# Editing a nanobody against a GntR-type protein

An arginine on a loop of the target offers its positive charge at a site whose strands display isoleucine, leucine and phenylalanine. The target is an HTH gntR-type domain-containing protein from Actinomycetes, and the binder is a nanobody (VHH).

Target sequence: MRNVVLVEVDRFDPTPIYQQVAAIIREQIKSGGLQPRDRIPSESEMVRDHGVARDTARQAVAMLRDEGWVITLPQRGSFVADKENWPAED

Starting nanobody: EVQLVESGGGLVQPGGSLTLSCAASGFTFSKNVMAWYRQAPGKKRELVAFIWGDGATAYMDSVKGRFTISRDNAKNSVYLQMNSLRAEDTAVYYCAAIDLGKAPPSWGQGTLVTVSS

The predicted pose of the binder on its target:
């Protein structure tokens, strides 16, 4: 099965778009579609490939980083964090 | 508070070697990705190399085989061994800590490396 980051916002869903984008990527990490140290889509790729505003893409990545799912290396991209750093929530 | 202190920069002839050091404090060093960046005059800061907590490394293509990043988690230190130096390596070199939940990274003050022609 191909892992695709789909940004299909539900206009009836009150959840902010950046949270919806973050949820899509978070679920790919949880399901194993994105593995530790894999690169996630860049802000530019999200804008170009999924029609998300740049600030929305930036906010989604920031949310994932704040939660512990990804790290960001300037000039290189964002990567899935090692599992030891993932949120331990049940 | 995160502190990063670079040292080891200086003037060196082409073909020479230098070892840069970065002493870190104020965070859980062994969990953080550590990186070296450099900025030449008039250019954007660029990634040189980075190292995961377990020692796995990556390098920009132009320094592969010449530079080695390493870390000593017991000493909270990261190093950059630079061999076969070239004029194009002249830059201010910055140590960076890629802290989870923080953007941008924590940066040191930088150490100047000058490769004389």
């Amino acid at each position: 099965m191909r892992n695709v980051v789909l940004v299909e916002v539900d206009r009836f869903d009150p959840t902010p778009i950046y949270q919806q984008v973050a949820a899509i990527i978070r679920e790919q990490i949880k399901s194993g579609g994105l593995q530790p140290r894999d690169r996630i889509p860049s802000e530019s790729e999200m804008v170009r490939d999924h029609g998300v505003a740049r600030d929305t893409a930036r906010q989604a990545v920031a949310m994932l980083r704040d939660e512990g799912w990804v790290i960001t290396l300037p000039q290189r991209g964002s990567f899935v964090a090692d599992k030891e750093n993932w949120p331990a929530e049940d | 508070e995160v502190q990063l202190v670079e040292s080891g920069g200086g003037l060196v002839q082409p073909g020479g070697s230098l070892t840069l050091s970065c002493a870190a404090s104020g965070f859980t060093f062994s969990k953080n990705v550590m990186a070296w960046y450099r900025q030449a005059p008039g250019k954007k800061r660029e990634l040189v190399a980075f190292i995961w907590g377990d020692g796995a490394t990556a390098y920009m293509d132009s320094v592969k085989g010449r530079f080695t990043i390493s870390r000593d988690n017991a000493k909270n230190s990261v190093y950059l061994q630079m061999n076969s130096l070239r004029a194009e390596d002249t830059a201010v070199y910055y140590c960076a800590a890629i802290d989870l939940g923080k953007a941008p990274p924590s940066w040191g003050q930088g150490t100047l490396v000058t490769v004389s022609s």

All structures and effects on binding here are computed rather than measured, with each verdict reflecting how a structure prediction rates the interface. Numbering runs sequentially along each chain and follows no antibody scheme.

That arginine, target Arg37, begins in a salt bridge with binder Asp54 and against binder Trp52, both in CDR2. Binder Val33, Phe50, Trp52 and Ile98 together cover target Ile71 and Leu73, while binder Tyr37 and Pro105 meet target Pro74. Each candidate makes one edit to the parent sequence, meaning the best design so far, and is compared with it.

## p.Trp52Phe

Predicted binding is reduced by p.Trp52Phe. The CDR2 tryptophan rests against target Arg37, Ile71 and Asp82, whereas the phenylalanine candidate cannot be placed reliably. A smaller aromatic ring probably spans too little of this surface.

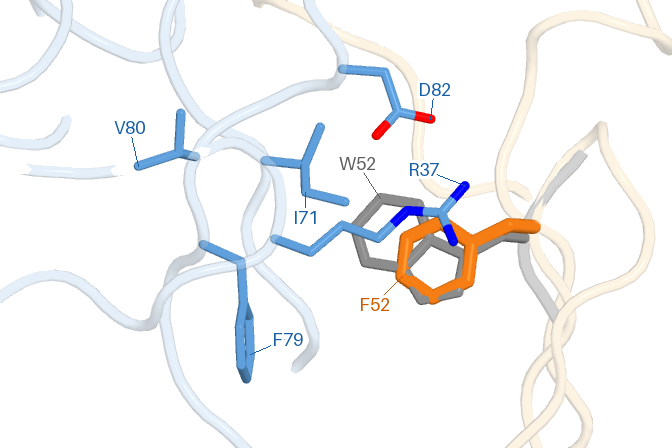
The p.Trp52Phe edit, with the old side chain in gray, the new one in orange and target Arg37, Ile71, Phe79, Val80 and Asp82 in blue. Each close-up shows one of several predicted models, with close polar atoms joined by dashes; the description keeps to bonds found in a majority of the models.

## p.Asp54Glu

With p.Asp54Glu, computed binding goes down sharply. Aspartate pairs with target Arg37, but glutamate gives no dependable binding geometry despite its identical charge. The extra methylene may put the carboxylate out of position.

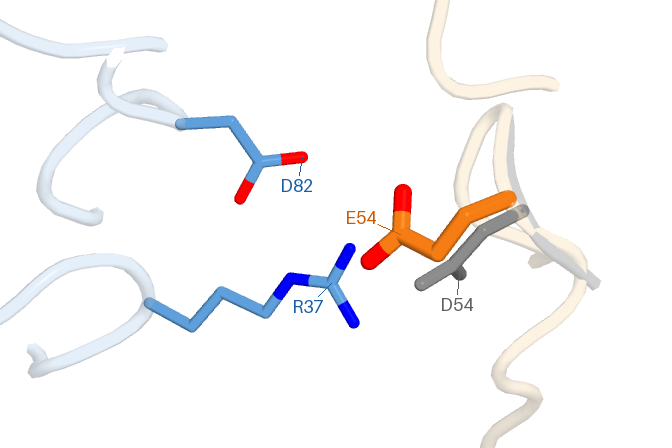
The p.Asp54Glu candidate laid onto the parent's pose, with target Arg37 and Asp82.

## p.Trp52Asp

The p.Trp52Asp candidate is far inferior by the score. An acid might seem a natural partner for target Arg37, yet no trustworthy complex emerges. Aspartate likely cannot replace the broad ring that covers both the arginine and target Ile71.

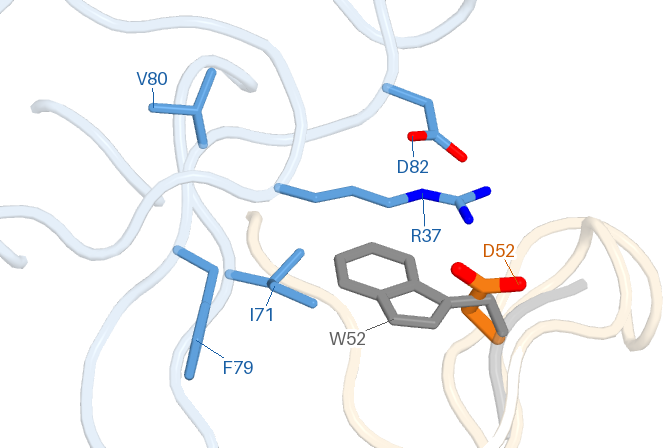
Close-up of p.Trp52Asp with target Arg37, Ile71, Phe79, Val80 and Asp82.

## p.Leu100Asn

Computed binding goes up with p.Leu100Asn, which enters the parent sequence. Both the old and new CDR3 side chains lie against target Asn85, so the contacts alone do not explain the gain. An amide plausibly suits this polar neighbor better than a hydrocarbon does.

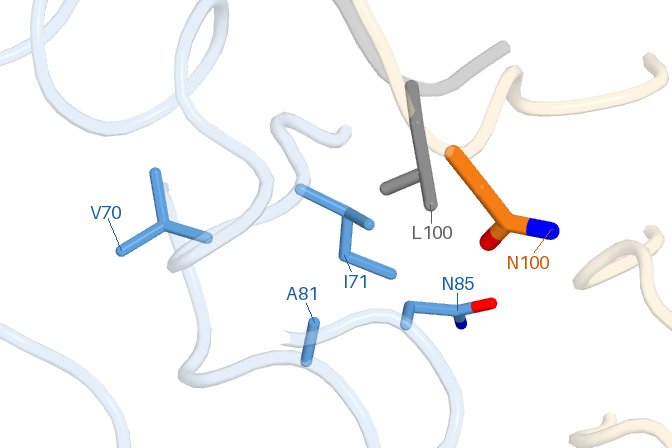
The p.Leu100Asn edit beside target Val70, Ile71, Ala81 and Asn85.

## p.Ala58Arg

The p.Ala58Arg candidate is superior by the score and becomes the parent sequence. Alanine at this CDR2 position has no lasting contact with the target, while arginine reaches the backbone of target Arg37 and forms a hydrogen bond. Binder Met60 also settles against target Arg76. Both contacts may contribute, and the first shows how a backbone partner lets residues of like charge interact.

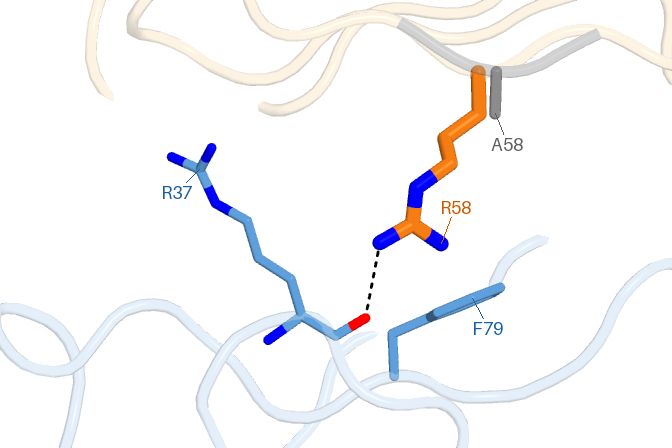
The p.Ala58Arg edit with target Arg37 and Phe79.

## p.Val33Ile

After p.Val33Ile in CDR1, predicted binding is reduced. Isoleucine still meets target Ile71, but binder Ile98 loses that same residue. Binder Leu47 also leaves target Leu73, and binder Trp52 leaves target Phe79. The added bulk seems to disturb the surrounding fit.

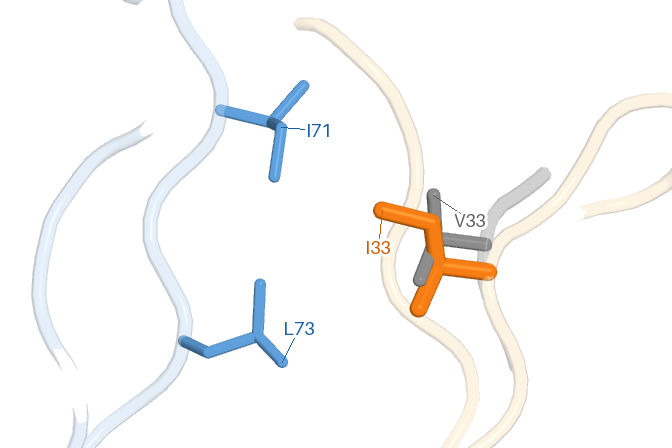
Close-up of p.Val33Ile with target Ile71 and Leu73.

## p.Ala103Gln

Predicted binding is essentially unchanged by p.Ala103Gln, and the parent sequence keeps alanine. Neither residue touches the target consistently, which fits the neutral result. A position in CDR3 need not be part of the interface.

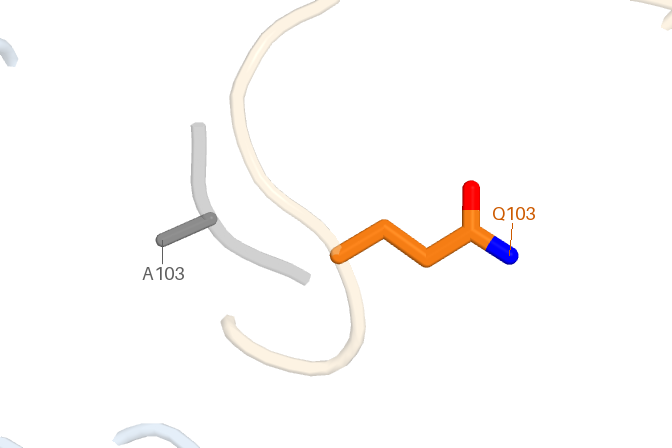
The p.Ala103Gln edit, with the old binder laid onto the new pose and no target residue near enough to draw.

## p.Asp54Asn

For p.Asp54Asn, predicted binding is greatly reduced. A neutral amide cannot form the salt bridge to target Arg37, and the candidate's placement becomes uncertain. Together with the glutamate result, this suggests that the position needs both the charge and the short reach of aspartate.

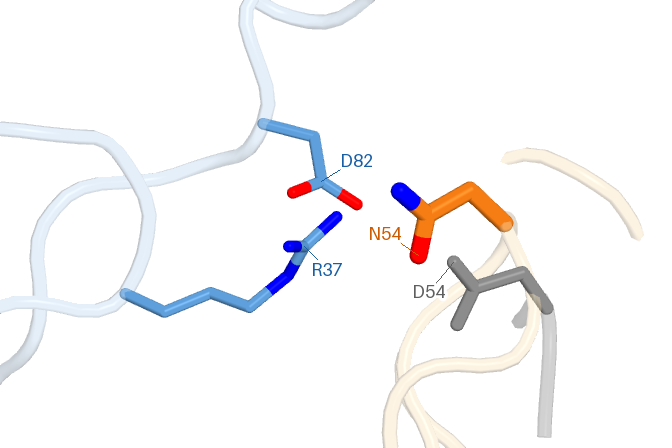
The p.Asp54Asn edit alongside target Arg37 and Asp82.

## p.Val33Met

Computed binding goes down steeply with p.Val33Met. Methionine lies on target Leu73, whereas valine lies on Ile71. Binder Asn100 gains a hydrogen bond to target Asn85, but binder Arg58 loses its bond to target Arg37, and binder Phe50 parts from target Phe79. As with isoleucine, a larger side chain appears to upset contacts elsewhere.

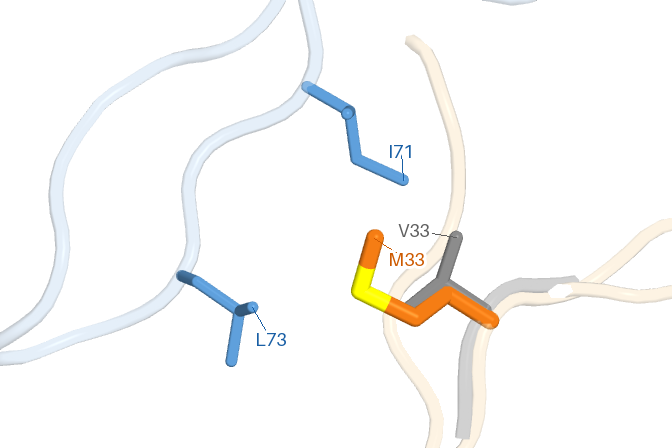
The p.Val33Met edit with target Ile71 and Leu73.

## p.Ile98Asn

By the score, p.Ile98Asn is far inferior. The CDR3 isoleucine sits against target Ile71 and Leu73, while asparagine only grazes Thr72 and Leu73. Binder Leu47 and Phe50 lose target Leu73 and Phe79, respectively, and the hydrogen bond from binder Arg58 disappears. A polar amide is probably a poor cover for this hydrophobic patch.

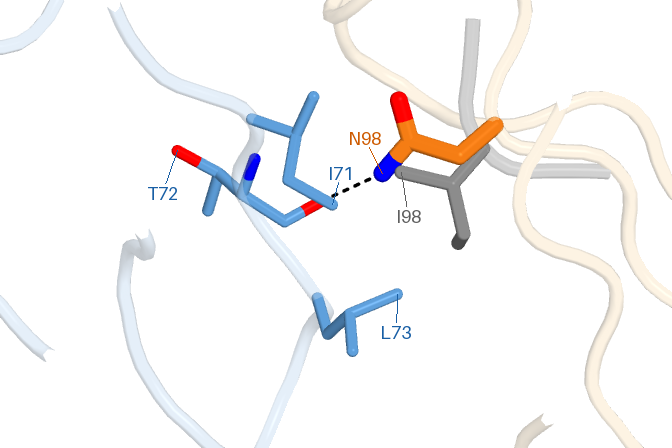
Close-up of p.Ile98Asn with target Ile71, Thr72 and Leu73.

## p.Phe50Ile

The p.Phe50Ile edit in CDR2 reduces predicted binding. Phenylalanine spans target Leu73 and Phe79, but isoleucine reaches only Leu73. Binder Trp52 also loses target Ile71 and Phe79, and binder Leu47 loses Leu73. Hydrophobicity alone seems insufficient, perhaps because the flat ring also supports the packing around it.

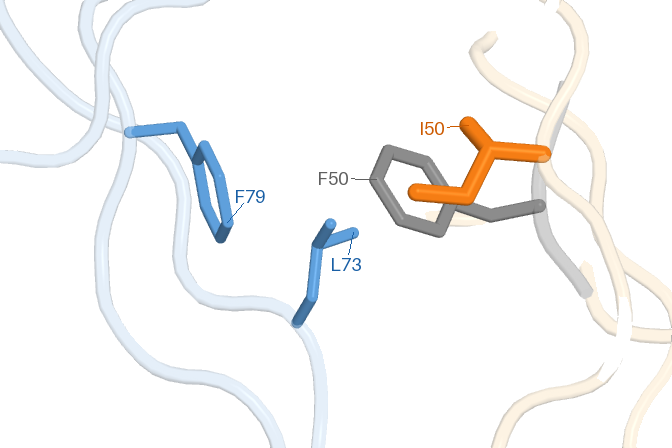
The p.Phe50Ile edit beside target Leu73 and Phe79.

## p.Ile98Leu

With p.Ile98Leu, computed binding goes down. Leucine keeps the contact with target Leu73 but gives up Ile71. Since the old and new residues are isomers, the likely cause is shape: isoleucine branches closer to the backbone.

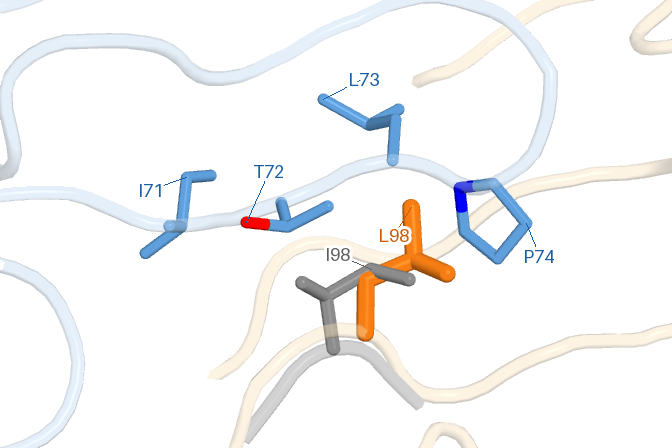
The p.Ile98Leu edit with target Ile71, Thr72, Leu73 and Pro74.

## p.Ile98Glu

Predicted binding is severely reduced by p.Ile98Glu. The parent's packing against target Ile71 and Leu73 gives way to a complex too uncertain to interpret. Burying a charge against nonpolar side chains is costly, which may account for the result.

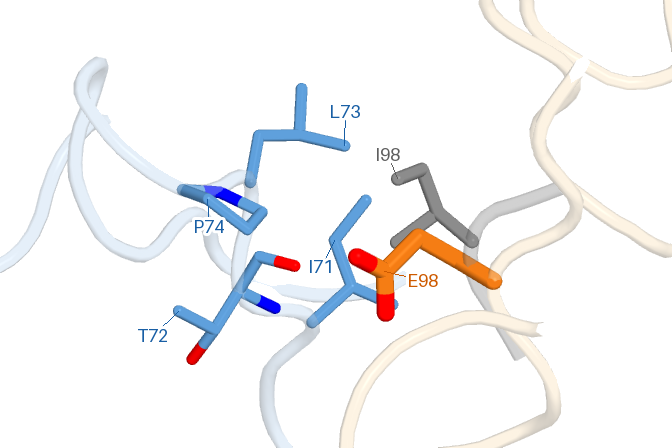
Close-up of p.Ile98Glu with target Ile71, Thr72, Leu73 and Pro74.

## p.Asn100Ser

The p.Asn100Ser candidate is about level with the parent sequence by the score and is not carried forward. Serine touches target Gly68 in place of Asn85, suggesting that a small polar residue has more than one acceptable arrangement here.

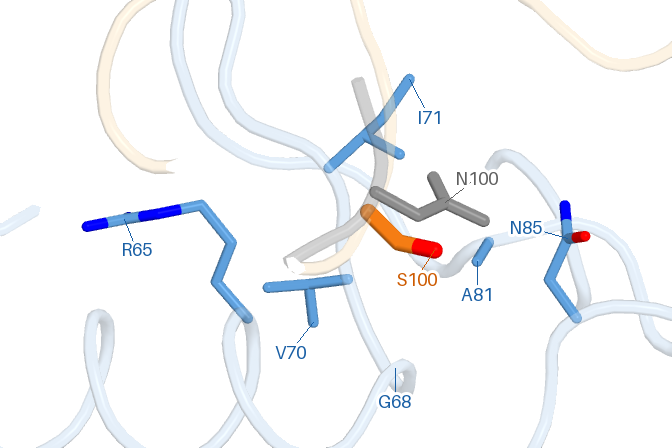
The p.Asn100Ser edit among target Arg65, Gly68, Val70, Ile71, Ala81 and Asn85.

## p.Asn100Thr

Computed binding holds roughly steady with p.Asn100Thr, so asparagine stays. Threonine retains target Asn85 and adds Ile71. Meanwhile, binder Leu47 and Phe50 lose target Leu73 and Phe79, respectively, and binder Arg58 approaches the like charge of target Arg76. The gains and losses may cancel.

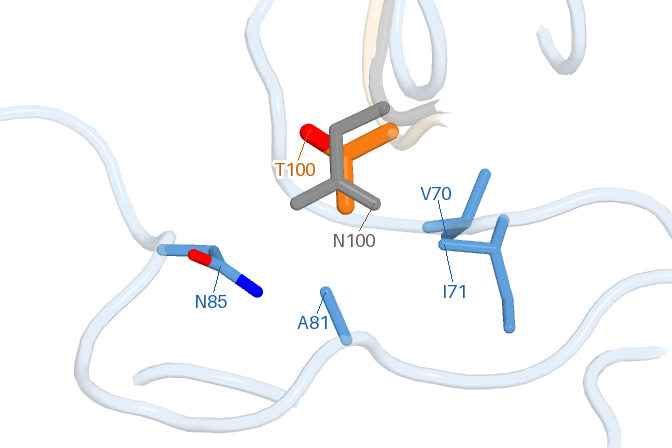
The p.Asn100Thr edit beside target Val70, Ile71, Ala81 and Asn85.

## p.Asp99Pro

Predicted binding is improved by p.Asp99Pro, and the edit is kept. Aspartate has no persistent target contact and proline merely brushes target Ile71, but neighboring binder Asn100 gains a hydrogen bond to target Asn85. Proline restricts the backbone and may hold CDR3 in a favorable shape, although removing the negative charge could also matter.

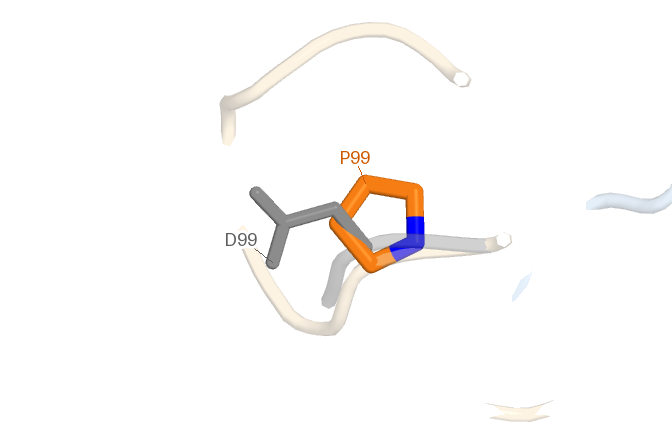
Close-up of p.Asp99Pro, with no target residue close enough to draw.

## The resulting nanobody

The best design overall combines p.Leu100Asn, p.Ala58Arg and p.Asp99Pro. It is far superior to the start by the score, and its interface is predicted with confidence.

Final sequence: EVQLVESGGGLVQPGGSLTLSCAASGFTFSKNVMAWYRQAPGKKRELVAFIWGDGATRYMDSVKGRFTISRDNAKNSVYLQMNSLRAEDTAVYYCAAIPNGKAPPSWGQGTLVTVSS

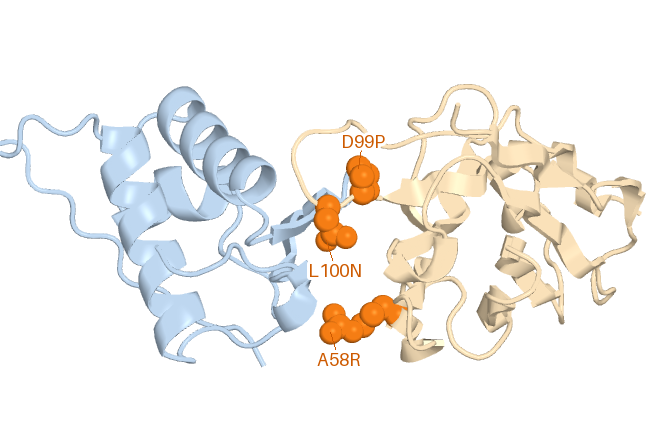
The whole final complex, with the target pale blue, the binder pale orange and the edited side chains Arg58, Pro99 and Asn100 as orange spheres.

## What this target wants from a binder

The predictions favor a closely fitted nonpolar cover over target Ile71, Leu73 and Phe79. On the binder, this means a compact Val33, an aromatic Phe50, the broad ring of Trp52 and a beta-branched Ile98. At target Arg37, they favor the short acid of binder Asp54 for the side chain and the long reach of binder Arg58 for the backbone.

In CDR3, the preference is for proline at 99 and a small polar residue at 100, where asparagine, serine and threonine fare alike. Position 103 accepts alanine or glutamine. Binder Tyr37, Pro105 and Trp107 on target Pro74, binder Leu47 and Met60 on target Arg76, and binder Lys102 on target Asp66 complete the modelled interface, though no candidate tests them.

The predictions argue against extra bulk at binder position 33, smaller side chains at 50 or 52, a longer or neutral residue at 54, and polarity or altered branching at 98. At these positions, even chemically conservative edits lower computed binding.